Researcher: How does a minibinder grip a site where greasy side chains lie among exposed backbone groups and charges? The target is the flagellar assembly factor FliW from Clostridioides difficile.

Target sequence: MMKITLKKGILGFENLKEYELLDIENEDILKEFNSTEEDCIGFIVVSPFEIIKEYEIVLNQETIEKLEVKSPNDIMLLNIITVGQTLEESTVNMKAPIVINVRNNCGMQIILQDEEYSIWHPLLRGDGGC

Starting binder: MTVEELREKLVKLAIEVLENPGKSPEEALASFEDERFKGKVLRLIETLKENGKDYSEEELEIMVLNHVSSMMQQ

Co-folded model of the target and the binder:
Amino acid sequence: MMKITLKKGILGFENLKEYELLDIENEDILKEFNSTEEDCIGFIVVSPFEIIKEYEIVLNQETIEKLEVKSPNDIMLLNIITVGQTLEESTVNMKAPIVINVRNNCGMQIILQDEEYSIWHPLLRGDGGC
Amino acid sequence: MTVEELREKLVKLAIEVLENPGKSPEEALASFEDERFKGKVLRLIETLKENGKDYSEEELEIMVLNHVSSMMQQ
Repeated sequence: MMKITLKKGILGFENLKEYELLDIENEDILKEFNSTEEDCIGFIVVSPFEIIKEYEIVLNQETIEKLEVKSPNDIMLLNIITVGQTLEESTVNMKAPIVINVRNNCGMQIILQDEEYSIWHPLLRGDGGC
Repeated sequence: MTVEELREKLVKLAIEVLENPGKSPEEALASFEDERFKGKVLRLIETLKENGKDYSEEELEIMVLNHVSSMMQQ
């Protein structure tokens, strides 16, 4: 269990700043990202590197300053999943990762300006990615 | 209800809230008929009333998606 403070809240949930990142029993890559301030408010998240091997972001100066980033090794990424009727229908917002500085446990959601990434990226590729 | 159906309903609700700032959250909620999500839909309405003027079109899309994501995990 890891406690995260958001310097800028998730879009639509801006007043919620305190979260916990929890492992899910028998799950390798999916985690819960739950508010500690409001019961029943939470998200399922995944590292985008589990979805797109060569996922890449460039942090703008605002993000670097707000999160006090000093090295690329400080950064962990979490992307929010929308759970469908089945895992096969579930999607990941690859355009708006939550950026976390693991040295101070501060984070924020950013919106990437790269047109390459989708808000509806499939969670499962069906055949292993080729 | 599917993700797509929920998203469509929430987009319509968001537009209505932004175009009718005089409606109370309770009045706006009355147009949303699904009982399972009423508390979470109320949060969406309240957020739109506080922050909705500041969202770009892209930010509004993502904020609605974040609400759908949170709702579909129950």

Modeller: It has to cover nonpolar surface while giving buried polar groups hydrogen-bond partners, here mainly through its fourth helix. Every structure and outcome I describe is computed, not measured.

Researcher: Tell me whether V to P at position 3 affects binding.

Modeller: It isn't predicted to. In the first helix, proline keeps valine's contacts with target T82 and W120 and adds G84, without evident benefit. The starting design remains the running best.

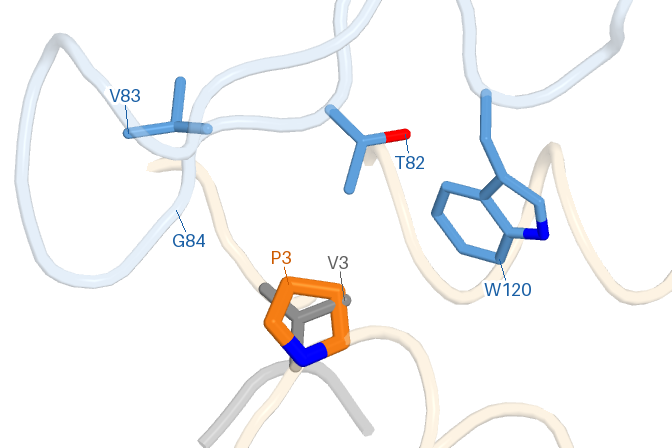
V to P at position 3, with the old side chain gray, the new one orange, and target T82, V83, G84 and W120 blue. These views use one predicted model apiece and draw its polar contacts as dashes; the text goes by what most predictions agree on, which may be fewer bonds.

Researcher: Would E to V at position 59 raise or lower binding?

Modeller: Neither, by prediction. This fourth-helix residue still touches target L11 but loses I111, a contact that seems dispensable. Glutamate stays.

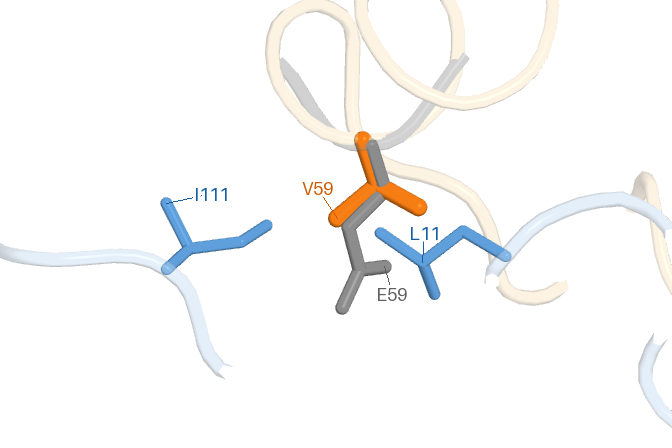
E to V at position 59, with target L11 and I111.

Researcher: Should I expect S to Y at position 69 to boost binding?

Modeller: No, expect a large decline. Serine hydrogen-bonds to target T82. Tyrosine loses that bond, spreads across F43, I44, I81, T82 and V83, and bonds to the I44 backbone. Contacts elsewhere disappear, including binder Y55 against target L11, so the bulky ring may unseat the helix. Serine stays.

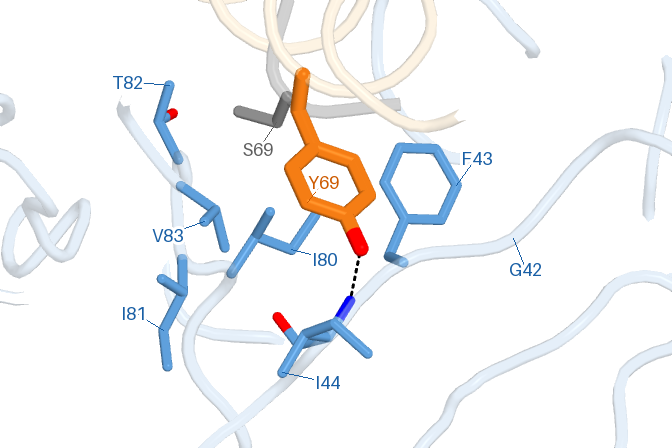
S to Y at position 69, with target F43, I44, I81, T82 and V83.

Researcher: What is the expected outcome of S to A at position 69?

Modeller: Likely comparable to the running best. Alanine rests against target T82 without the hydrogen bond, suggesting that small size matters more than the hydroxyl. It isn't kept.

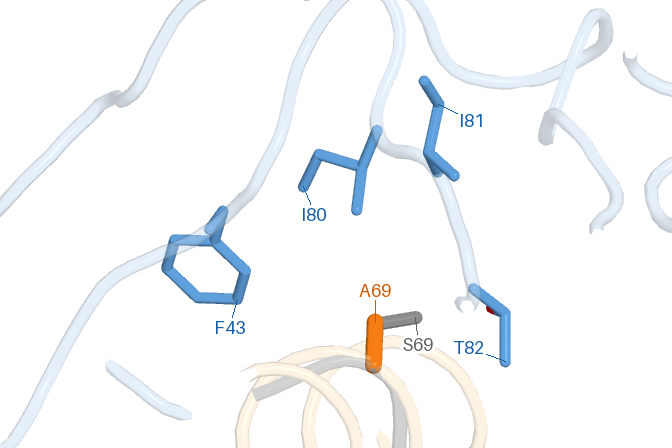
S to A at position 69, with target F43, I80, I81 and T82.

Researcher: Is S to D at position 70 harmful or helpful to the complex?

Modeller: Helpful, as modelled. Aspartate retains serine's contact with target F43 and its hydrogen bond to the G42 backbone, and also reaches F13 and I41. Fuller coverage of this nonpolar patch may explain the gain. This design becomes the running best.

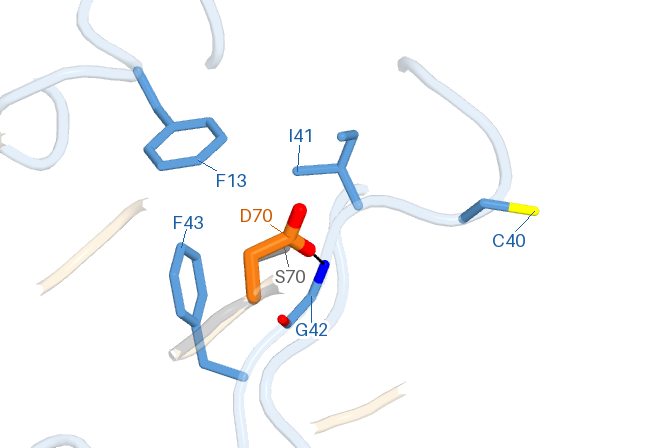
S to D at position 70, with target F13, I41, G42 and F43.

Researcher: Tell me whether E to V at position 59 affects binding on this background.

Modeller: It doesn't appear to in the prediction. Both side chains touch target L11. Binder Y55 loses its contacts with target L11 and G12, while binder E61 gains target W120. Glutamate stays.

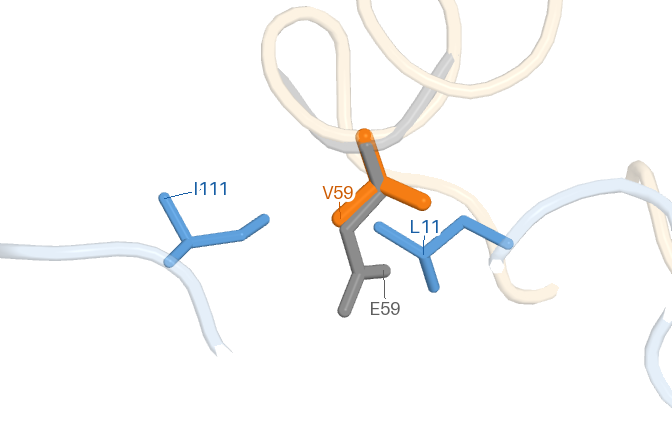
E to V at position 59, beside target L11 and I111.

Researcher: Relative to the running best, would E to G at position 61 raise or lower binding?

Modeller: Neither; predicted binding is about the same. Glutamate leans on target I119, whereas glycine makes no lasting contact, so that interaction probably contributes little. Glycine isn't adopted.

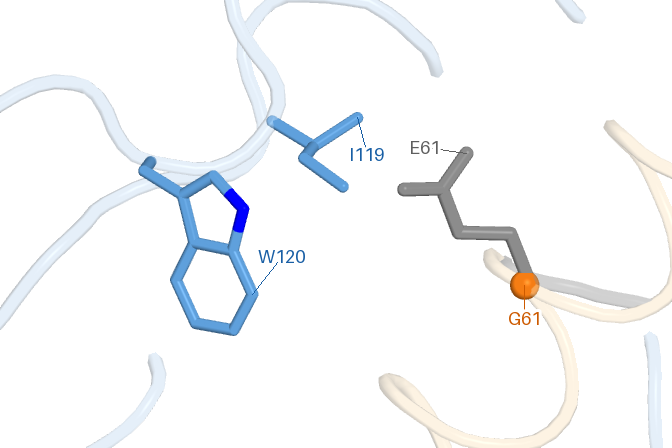
E to G at position 61, with target I119 and W120.

Researcher: Should I expect a boost from Q to W at position 73?

Modeller: No, expect a decline. Near the end of the fourth helix, glutamine touches target I44. Tryptophan keeps that and adds packing and a backbone hydrogen bond at G42. These contacts don't explain the loss, though the ring may be awkward to accommodate. Glutamine stays.

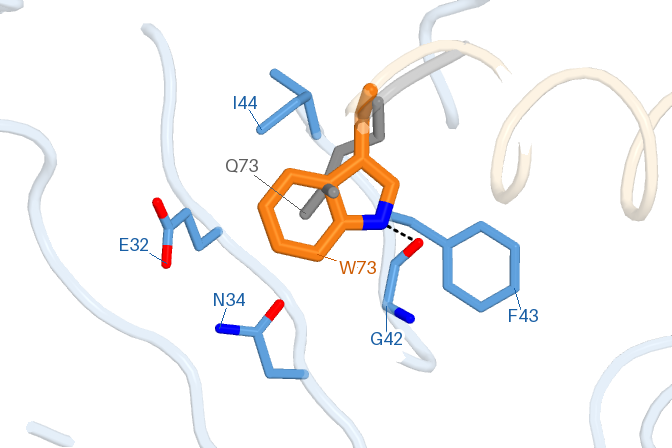
Q to W at position 73, with target G42, F43 and I44.

Researcher: Report the expected outcome of L to E at position 65.

Modeller: Likely improved over the running best. Leucine lies against target N93 and I119. Glutamate gives up N93, keeps I119, rests against W120, and hydrogen-bonds to both T82 and W120. Its carbon stem plausibly supplies packing while its carboxylate accepts bonds from the hydroxyl and indole NH. E65 is carried forward alongside D70.

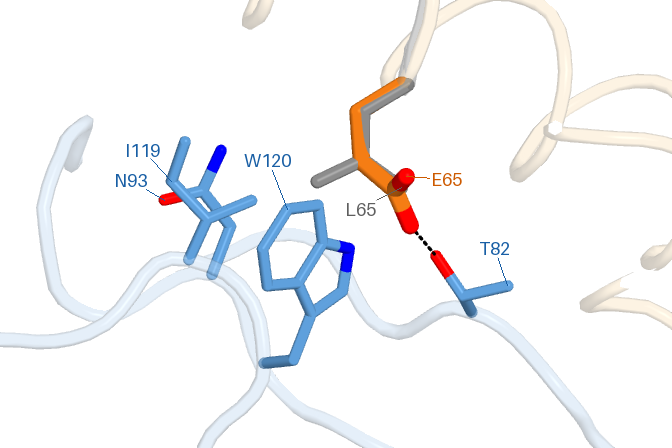
L to E at position 65, with target T82, N93, I119 and W120.

Researcher: Is E to V at position 61 harmful or helpful?

Modeller: Neither; it is predicted to be roughly neutral. Glutamate now touches target I119 and W120, and valine keeps only W120. As with glycine, the position looks tolerant. The running best stands.

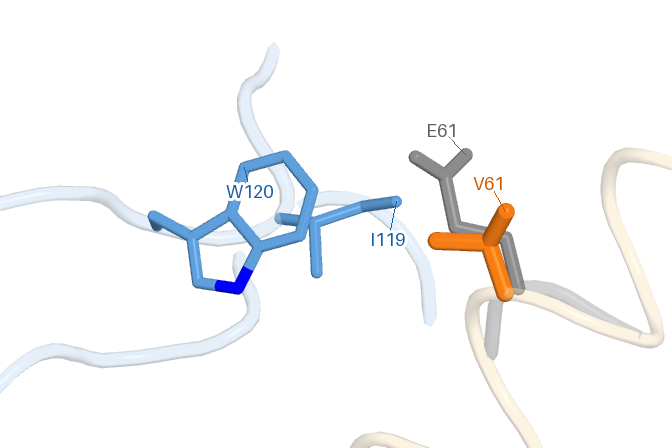
E to V at position 61, with target I119 and W120.

Researcher: Tell me whether H to M at position 67 affects binding.

Modeller: It seems to: predicted binding weakens. Both residues sit against target G12 and F13, but only histidine hydrogen-bonds to the G12 backbone. Binder Y55 also loses its bond there. Methionine's side chain has no donor, so I infer that this target loop needs a polar partner as well as cover. Histidine stays.

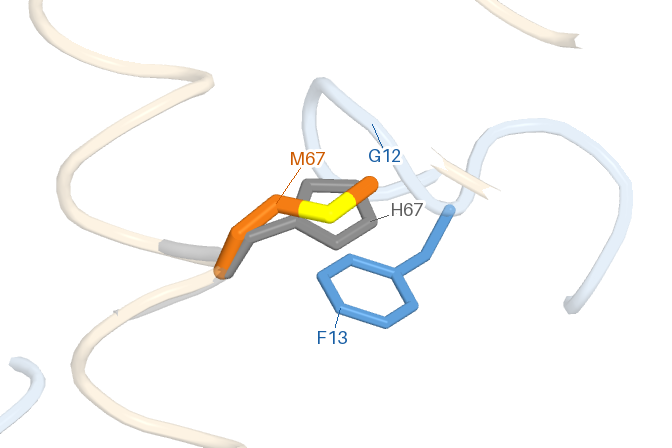
H to M at position 67, with target G12 and F13.

Researcher: Take T to A at position 47, L to V at position 48, Q to S at position 73 and Q to N at position 74 together. Would they raise or lower binding?

Modeller: Raise it slightly, by prediction. In the third helix, alanine keeps threonine's contact with target G12, and neither residue at 48 steadily engages the target. Serine at 73 only grazes the surface, where glutamine lay against target G42, F43 and I44. Asparagine at 74 replaces an unengaged glutamine, touching target C40 and bonding to the G42 backbone. Elsewhere, binder N51 gains a bond to target E14, and binder M72 meets target V83. No single substitution can take the credit, and all four enter the running best.

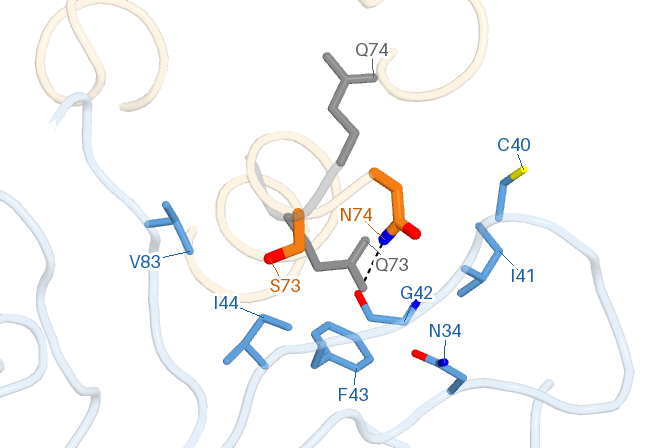
Q to S at position 73 and Q to N at position 74, with target C40, G42, F43, I44 and V83.

Researcher: Should I expect V to S at position 3 to boost binding?

Modeller: No, expect no real change. Valine now touches target G84, while serine only brushes T82 and V83. Together with proline, this suggests a peripheral position. Valine stays.

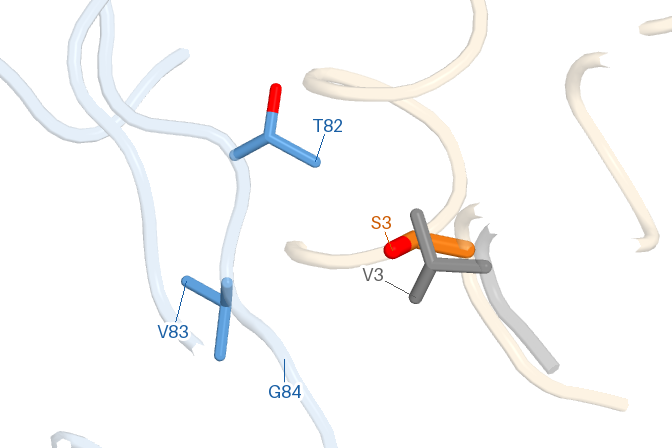
V to S at position 3, with target T82, V83 and G84.

Researcher: Report the expected outcome of D to F at position 70.

Modeller: Likely comparable to the running best. Phenylalanine covers the same target residues, F13, I41 and F43, but loses the G42 backbone bond. Coverage may therefore matter more than charge, or the ring may compensate for the missing bond. Aspartate stays.

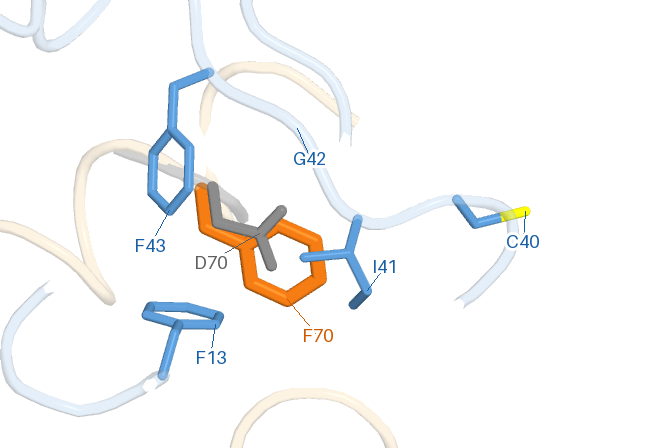
D to F at position 70, with target F13, I41, G42 and F43.

Researcher: Is S to A at position 69 harmful or helpful on this background?

Modeller: Roughly neutral, as modelled. Alanine exchanges the hydrogen bond to target T82 for simple packing, again suggesting that either small residue fits. Serine stays.

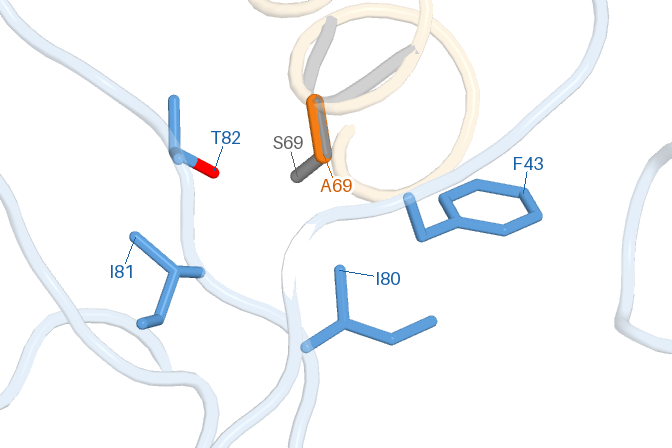
S to A at position 69, beside target F43, I80, I81 and T82.

Researcher: Which design is best overall?

Modeller: The one carrying A47, V48, E65, D70, S73 and N74. It is predicted to bind far better than the start, with a confidently modelled interface.

Its sequence: MTVEELREKLVKLAIEVLENPGKSPEEALASFEDERFKGKVLRLIEAVKENGKDYSEEELEIMVENHVSDMMSN

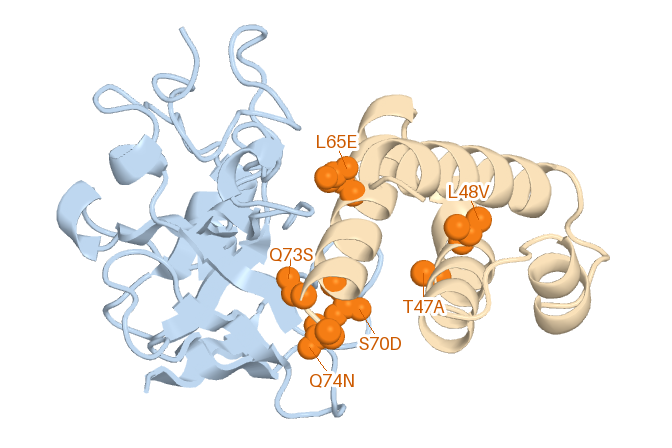
The whole final complex, with the target pale blue, the binder pale orange, and side chains that differ from the start as orange spheres.

Researcher: What does this target want from a binder?

Modeller: The predictions favor a helix that combines packing with well-placed hydrogen bonds: glutamate at 65 for target T82 and W120, histidine at 67 for the G12 backbone, and aspartate or phenylalanine at 70 to cover F13, I41 and F43. Position 69 does well with serine or alanine, while 3, 59 and 61 tolerate the substitutions tried.

Binder Y55, I62, M63 and N66 surround target L11, and binder R43 and E58 form salt bridges with target E38 and K95, respectively, though no substitution tests their importance. The predictions argue against large aromatics at 69 or 73, even when they add contacts, and against giving up the hydrogen bond at 67.